Substitutions in an antibody Fv modelled against a Parcubacteria nucleotidyl transferase domain

The binder covers a surface formed by the target's N-terminal helical stretch, neighbouring loops and a short strand near the C-terminus, where charged side chains lie among aromatic rings and prolines. The target is a polymerase nucleotidyl transferase domain-containing protein from the Parcubacteria group. All structures and changes in binding described here come from computation, not measurement.

Target sequence: MTLEELKYKTESVFDKYPIKYAGVFGSFARGEEKSDSDVDIMIDYYRPFSLLDLIGLENNLKDLLQKKVDVVTENGASKYMKPNMLRDLKVFYGSR

Starting Fv: VH: EVQLQQSGPELVQPGASVKISCKTSGYTFTLFNMHWVKQSHGKSLEWIGGIRTHNGDTSYKQSFKDKATLTVDKSSSTAYMELNSLTSEDSAVYYCATDLRPYWGQGTLVTVSA VL: DILLTQSPAILSVSPGERVSFSCRASQSIGIRLHWFQQRINGSPRLLIEYASSLASGIPSRFSGSGSGTDFTLTINSVESEDIADYYCQQPNPLTWTFGSGTKLEIK

Predicted starting complex, target first:
Amino acid sequence: MTLEELKYKTESVFDKYPIKYAGVFGSFARGEEKSDSDVDIMIDYYRPFSLLDLIGLENNLKDLLQKKVDVVTENGASKYMKPNMLRDLKVFYGSR
Amino acid sequence: EVQLQQSGPELVQPGASVKISCKTSGYTFTLFNMHWVKQSHGKSLEWIGGIRTHNGDTSYKQSFKDKATLTVDKSSSTAYMELNSLTSEDSAVYYCATDLRPYWGQGTLVTVSA
Amino acid sequence: DILLTQSPAILSVSPGERVSFSCRASQSIGIRLHWFQQRINGSPRLLIEYASSLASGIPSRFSGSGSGTDFTLTINSVESEDIADYYCQQPNPLTWTFGSGTKLEIK
């Protein structure tokens, strides 16, 4: 699945929420994904945006993609991992 | 920086066609859809259609379905709109805009005169 | 199809006054509504995203509110540079809808 295909499949889900941007990181962003690899997505958002919204977004993406999907917020990313996540980040929705 | 640079103004005769270009830079062209908007002098903004830049899929407002044709050239990161069978009602400024907010082209004036 | 109705067509106010622009959607669109400013001979400029989020570089005198079907753009103290047309927009993937616009005039 290409990044363009990911955007095409998921943009209607992201459009349901006040998402500033969405990007991939991890193995998908580096082109190292396997068929059973997680899809790792970083987002930022406009308020209001609750934990329930985040969970709902993630569940909608999992159902749509039929894959394991991990969604992290930029502010919620581990300080030790965030530099690596941002280095690999490929934005496919909105603008960072 | 993101830029959308449109082709220059067009003065054309009724019945002719015109093809407007929208050259992009500063972002990955194939990740974001392109939209085209018409604005006649003193009138509101009117959406014409959109194109998925990675595969060429299009959606048109019904009133433009037989008037406008949207295409892309991925190798040059350029979107195009062709307007056919021009009449005086087609005289307007035409904008390209990404779904990457808030980026709009500068507009292209098309003038149709006898 | 979603229709956006803007009212009034023209607003005339004095400098320093508070002014509000109305946009009404034909069905609920949540907070998925943007506001644009267009000055004479200019391209549209994004003011407000998602009903209430101020876009980058936009003065704080602009604000947005509303959800569902009723949305408001407000300028709390109008300046002469605010003379423009104002549009609401509902963006969907590959489908956009614009309101008819409201013209702001300064007395």

Numbering is sequential along each chain. Each design is compared with the parent sequence, meaning the best design up to that point.

Heavy-chain p.Asn55Pro is annotated as affinity-enhancing in the prediction. The CDR-H2 asparagine has no stable contact, whereas proline rests against target Tyr8. This nonpolar contact, perhaps with a stiffer loop, appears to outweigh the loss of a salt bridge between heavy-chain Asp99 and target Lys7. The substitution is carried forward.

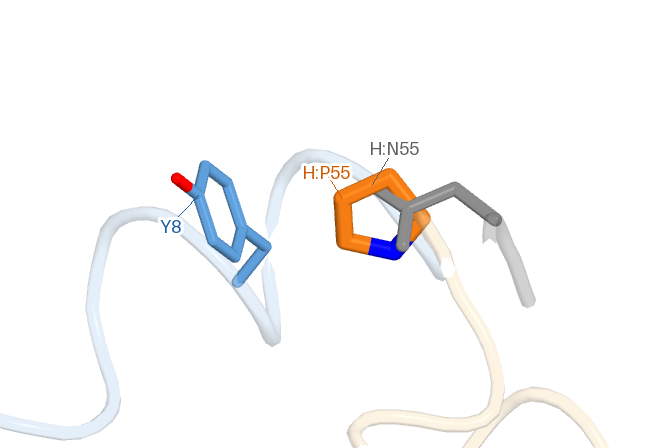
Heavy-chain p.Asn55Pro beside target Tyr8, with the old side chain in gray, the new one in orange and target residues in blue. The close-ups each come from a single predicted structure, whose polar contacts are dashed; some don't hold up in repeat predictions, and the text doesn't count them.

If light-chain p.Arg32Trp is introduced, the target is predicted to find the binder a far looser partner. The CDR-L1 arginine lies against target Asp15, forms a salt bridge with it, and hydrogen-bonds to its backbone and to target Tyr93. With tryptophan, no reliable binding mode emerges, plausibly because a bulky neutral ring cannot replace this polar network. Arginine stays.

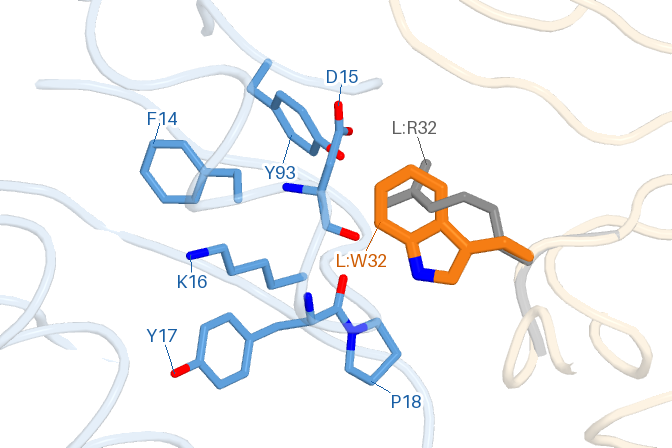
Light-chain p.Arg32Trp laid onto the earlier pose, near target Phe14 to Pro18 and Tyr93.

The heavy-chain p.His54Phe design is predicted to engage the target more strongly than the parent sequence does. Histidine in CDR-H2 touches only target Glu4, while phenylalanine extends across Glu4, Glu5 and Tyr8. The more hydrophobic ring probably suits the glutamates' aliphatic stems and the adjacent tyrosine. This design becomes the parent sequence.

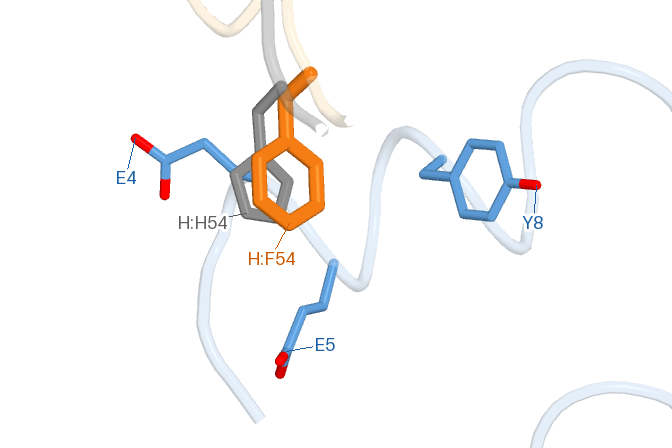
Heavy-chain p.His54Phe with target Glu4, Glu5 and Tyr8.

Light-chain p.Arg32Asn is annotated as strongly affinity-lowering in the model. In the current parent sequence, arginine lies against target Asp15 and hydrogen-bonds to the backbone of Asp15 and Tyr17. Asparagine instead bonds to the backbone of target Leu89 and Val91, in a different pose. Polarity alone seems insufficient without arginine's reach and charge, and the substitution is dropped.

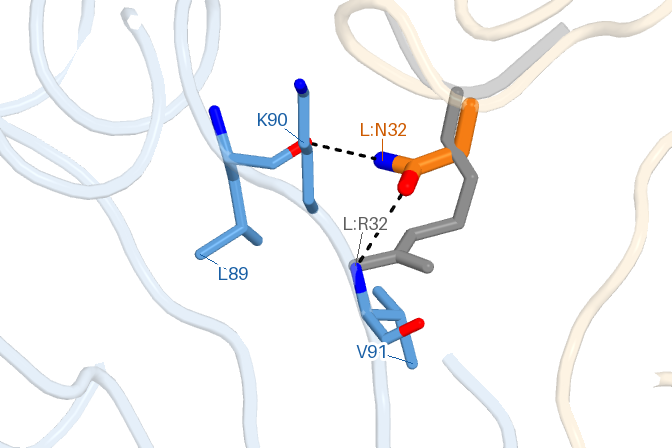
Light-chain p.Arg32Asn with target Leu89, Lys90 and Val91, the old binder laid onto the new pose.

With light-chain p.Ile31Glu, the target is expected to find the binder an essentially unchanged partner. The CDR-L1 isoleucine sits against target Pro18, whereas glutamate only grazes target Pro48. The hydrophobic contact therefore seems dispensable, but isoleucine is retained.

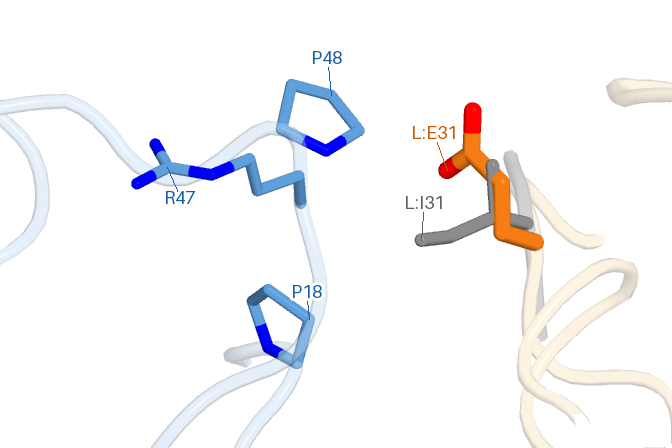
Light-chain p.Ile31Glu near target Pro18, Arg47 and Pro48.

The design combining heavy-chain p.Leu31Tyr and p.Phe54Trp is predicted to engage the target less strongly than the parent sequence does. In CDR-H1, tyrosine keeps leucine's contacts with target Leu3 and Glu4 but loses the packing with Phe92 and a backbone hydrogen bond to Lys7. Tryptophan covers the same target residues as phenylalanine. The lost contacts suggest a poorer fit for tyrosine, although either larger ring could be responsible. Neither is kept.

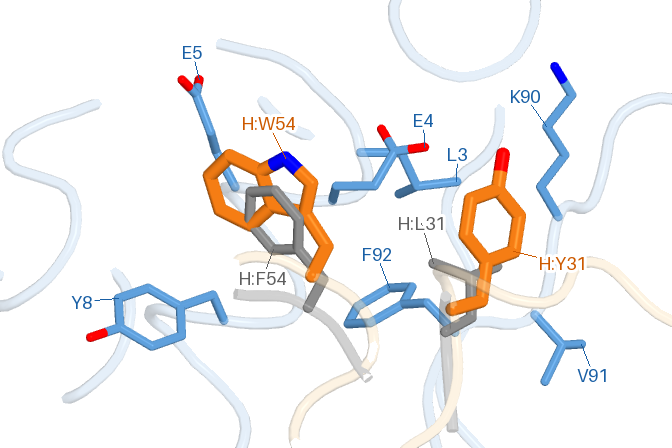
Heavy-chain p.Leu31Tyr and p.Phe54Trp with target residues including Leu3, Glu4, Glu5, Tyr8 and Phe92.

Light-chain p.Pro93Ser is annotated as affinity-enhancing by the calculation. Proline in CDR-L3 merely lies against target Glu11 and Asp15. Serine keeps the Glu11 contact and hydrogen-bonds to Asp15 through both backbone and side chain, supplying donors that proline lacks, which likely explains the gain. Heavy-chain Arg52 also settles against target Glu11, and light-chain Arg32 gains a bond to the backbone of target Phe14. Serine joins the parent sequence.

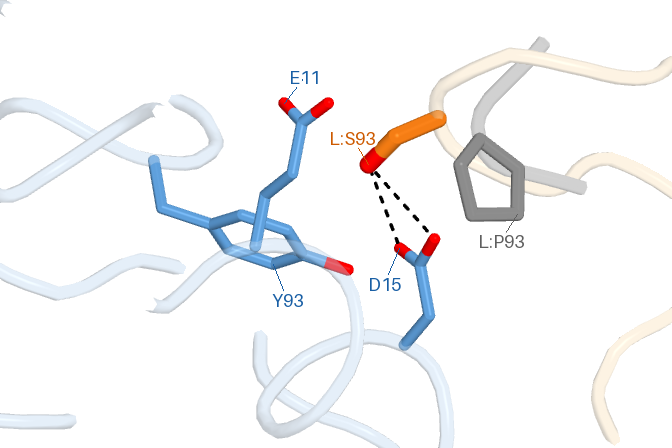
Light-chain p.Pro93Ser with target Glu11, Asp15 and Tyr93.

If heavy-chain p.Leu31Met is introduced, the target should, by prediction, find the binder a comparable partner. Leucine here touches target Leu3 and Glu4, with its backbone bonded to Lys7. The flexible methionine spreads onto target Lys7 and Phe92 as well, but that bond disappears, as does the packing of heavy-chain Arg52 against target Glu11. Gains and losses may cancel, and leucine stays.

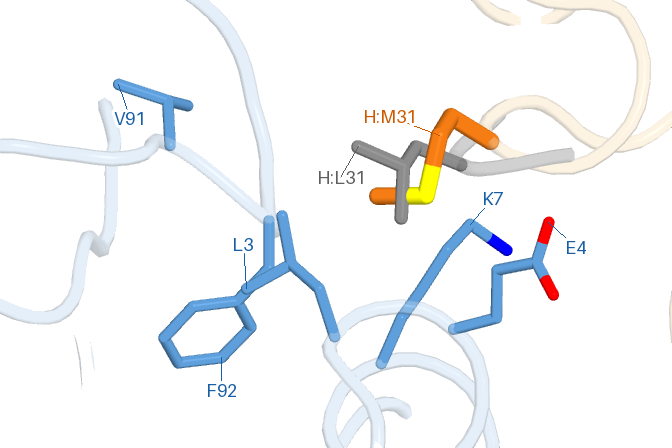
Heavy-chain p.Leu31Met among target Leu3, Glu4, Lys7, Val91 and Phe92.

The light-chain p.Tyr50Asp design engages the target less strongly, in the model, than the parent sequence does. Both CDR-L2 residues contact target Pro18 and Tyr46, but a small carboxylate is probably a poor match for these rings. Light-chain Arg32 also loses its packing with target Asp15 and its bonds to the backbone of Phe14 and Tyr17. The substitution is set aside.

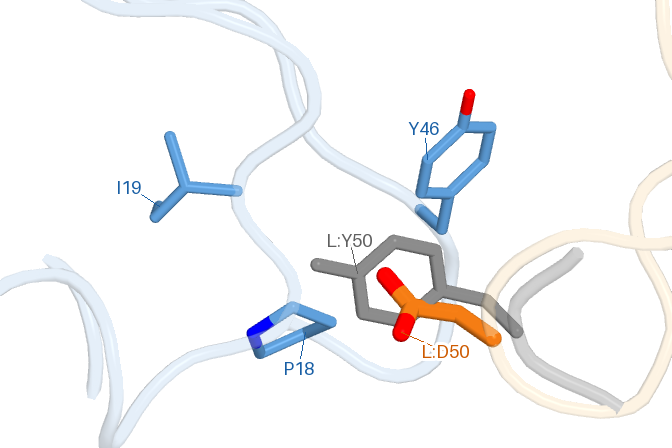
Light-chain p.Tyr50Asp with target Pro18, Ile19 and Tyr46.

Light-chain p.Glu49Asp is annotated as affinity-preserving in the prediction. At this framework position, either acid lies against target Tyr46 and hydrogen-bonds to it, so the shorter chain apparently suffices. The parent sequence keeps glutamate.

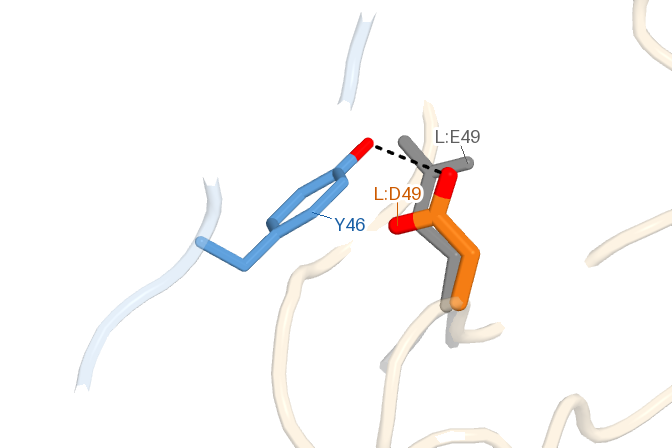
Light-chain p.Glu49Asp beside target Tyr46.

With light-chain p.Tyr50Phe, the target is expected to find the binder about as tight a partner as before. Phenylalanine preserves the packing with target Pro18 and Tyr46. Together with the aspartate result, this suggests that the ring matters and the hydroxyl does not. Tyrosine remains.

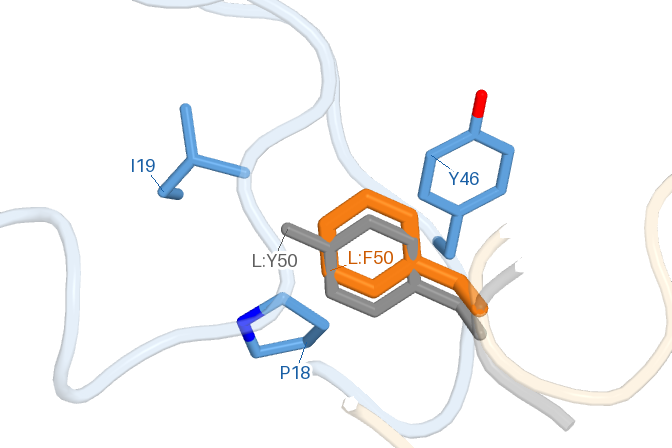
Light-chain p.Tyr50Phe with target Pro18, Ile19 and Tyr46.

The heavy-chain p.Leu100Gly design is predicted to engage the target about as strongly as the parent sequence does. The CDR-H3 leucine contacts target Ser95, while glycine only brushes Gly94, and the backbone bond from heavy-chain Leu31 to target Lys7 is lost. The contacts do not explain why this costs so little. Glycine is not adopted.

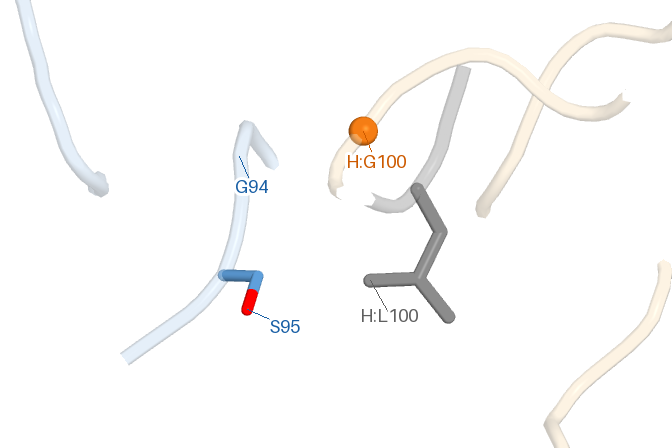
Heavy-chain p.Leu100Gly near target Gly94 and Ser95.

The pairing of heavy-chain p.Asp99Glu and p.Leu100Val is annotated as affinity-enhancing in the model. In CDR-H3, the longer glutamate restores the salt bridge to target Lys7, although, like aspartate, it remains near the similarly charged target Glu11. Valine contacts target Gly94 as well as Ser95. Either change could account for the gain, and both are carried forward.

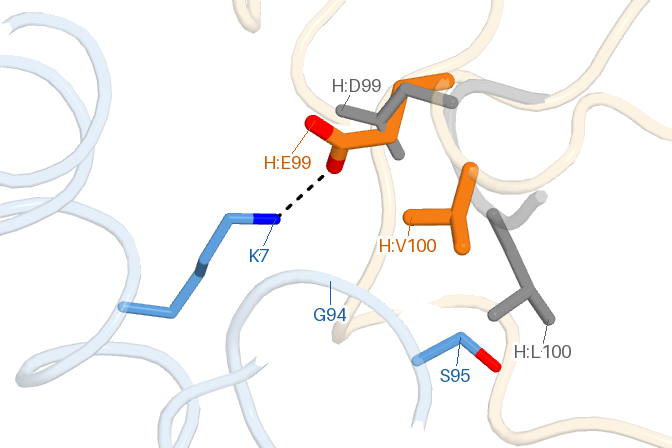
Heavy-chain p.Asp99Glu and p.Leu100Val with target Lys7, Gly94 and Ser95.

If light-chain p.Ile31Asp and p.Glu49Trp are introduced together, the target is predicted to find the binder a looser partner. Aspartate gives up isoleucine's packing with target Pro18 and Pro48, making only glancing contact with Arg47 and Pro48. Tryptophan still touches target Tyr46 but loses the hydrogen bond. The earlier tolerance of glutamate at light-chain position 31 casts suspicion on tryptophan without isolating it. Both are discarded.

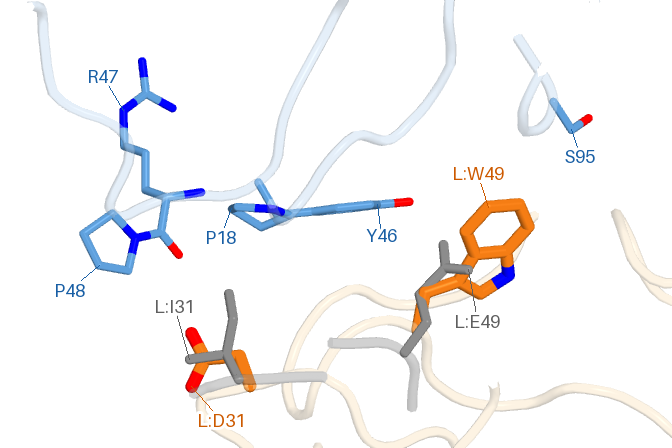
Light-chain p.Ile31Asp and p.Glu49Trp with target Pro18, Tyr46, Arg47, Pro48 and Ser95.

The design with heavy-chain p.Phe54Asp and p.Arg101Lys is computed to engage the target less strongly than the parent sequence does. Phenylalanine now covers target Glu4 and Glu5, whereas aspartate reaches only Glu4 and brings negative charge to an acidic patch. In CDR-H3, lysine loses arginine's packing and hydrogen bond with target Ser95. Both changes may contribute, and neither is retained.

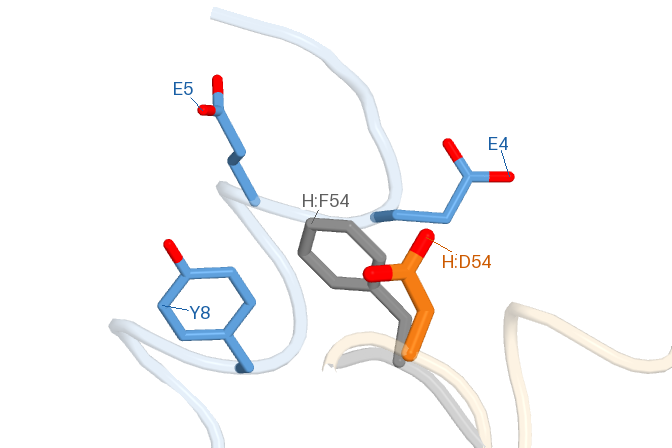
Heavy-chain p.Phe54Asp with target Glu4, Glu5 and Tyr8.

The combination of heavy-chain p.Val100Glu and light-chain p.Ser93Asn is annotated as strongly affinity-lowering in the prediction. Glutamate gains a hydrogen bond to target Ser95 but leaves Gly94. Asparagine keeps its backbone bond to target Asp15, yet loses serine's side-chain bond and the contact with Glu11. Heavy-chain Phe54 regains target Tyr8. Disruption around Asp15 and the added negative charge are both plausible causes, and the parent sequence stands.

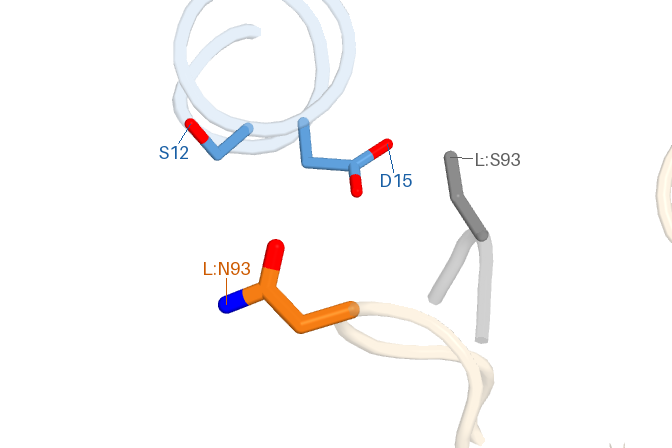
Light-chain p.Ser93Asn with target Ser12 and Asp15, the old binder laid onto the new pose.

With heavy-chain p.Phe32Trp and p.Arg52Leu, the target is expected to find the binder a looser partner. In CDR-H1, tryptophan abandons phenylalanine's contact with target Phe92 and only skims Lys7 and Gly94. In CDR-H2, leucine keeps target Tyr8 but loses arginine's packing and salt bridge with Glu11. A new hydrogen bond from heavy-chain Asp57 to target Tyr8 apparently cannot offset these losses, whose shares are unresolved. Neither substitution is kept.

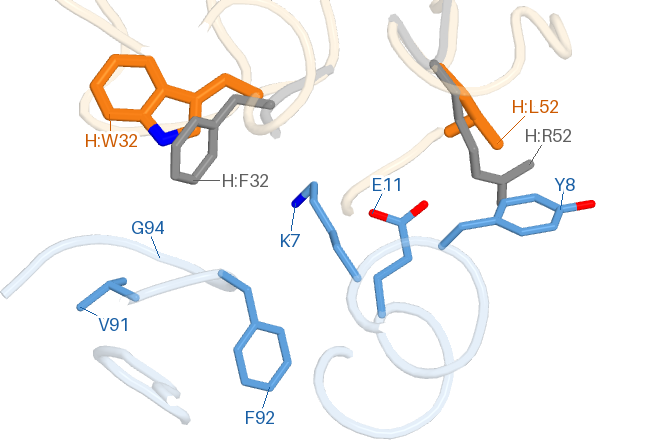
Heavy-chain p.Phe32Trp and p.Arg52Leu with target residues including Lys7, Tyr8, Glu11, Phe92 and Gly94.

The best design overall carries heavy-chain p.His54Phe, p.Asn55Pro, p.Asp99Glu and p.Leu100Val, together with light-chain p.Pro93Ser. It is predicted to bind far better than the starting Fv, with a confidently modelled interface.

Final Fv: VH: EVQLQQSGPELVQPGASVKISCKTSGYTFTLFNMHWVKQSHGKSLEWIGGIRTFPGDTSYKQSFKDKATLTVDKSSSTAYMELNSLTSEDSAVYYCATEVRPYWGQGTLVTVSA VL: DILLTQSPAILSVSPGERVSFSCRASQSIGIRLHWFQQRINGSPRLLIEYASSLASGIPSRFSGSGSGTDFTLTINSVESEDIADYYCQQPNSLTWTFGSGTKLEIK

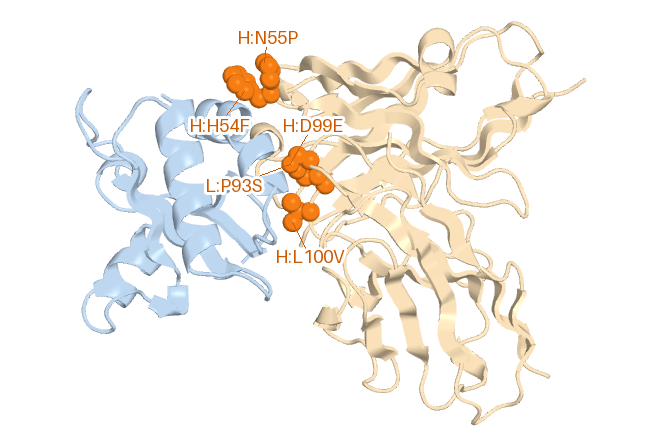
The whole final complex, with the target in pale blue, the binder in pale orange and side chains that differ from the start as orange spheres.

The predictions favor a binder that surrounds target Asp15 with hydrogen-bond donors, namely the long, charged light-chain Arg32 and the small light-chain Ser93. They favor nonpolar rings at heavy-chain positions 54 and 55 over target Glu4, Glu5 and Tyr8, and an aromatic at light-chain position 50 against target Pro18 and Tyr46. With support only from paired substitutions, they also favor heavy-chain Arg52 and Glu99 opposite target Glu11 and Lys7, respectively, heavy-chain Phe32 against target Phe92, and heavy-chain Val100 and Arg101 at the target's C-terminal loop. Light-chain position 49 accepts either acid, heavy-chain position 31 accepts leucine or methionine, and light-chain position 31 shows some tolerance. The changes to avoid are replacing light-chain Arg32, putting aspartate in place of the interface aromatics and, less certainly, enlarging contact residues to tryptophan or tyrosine.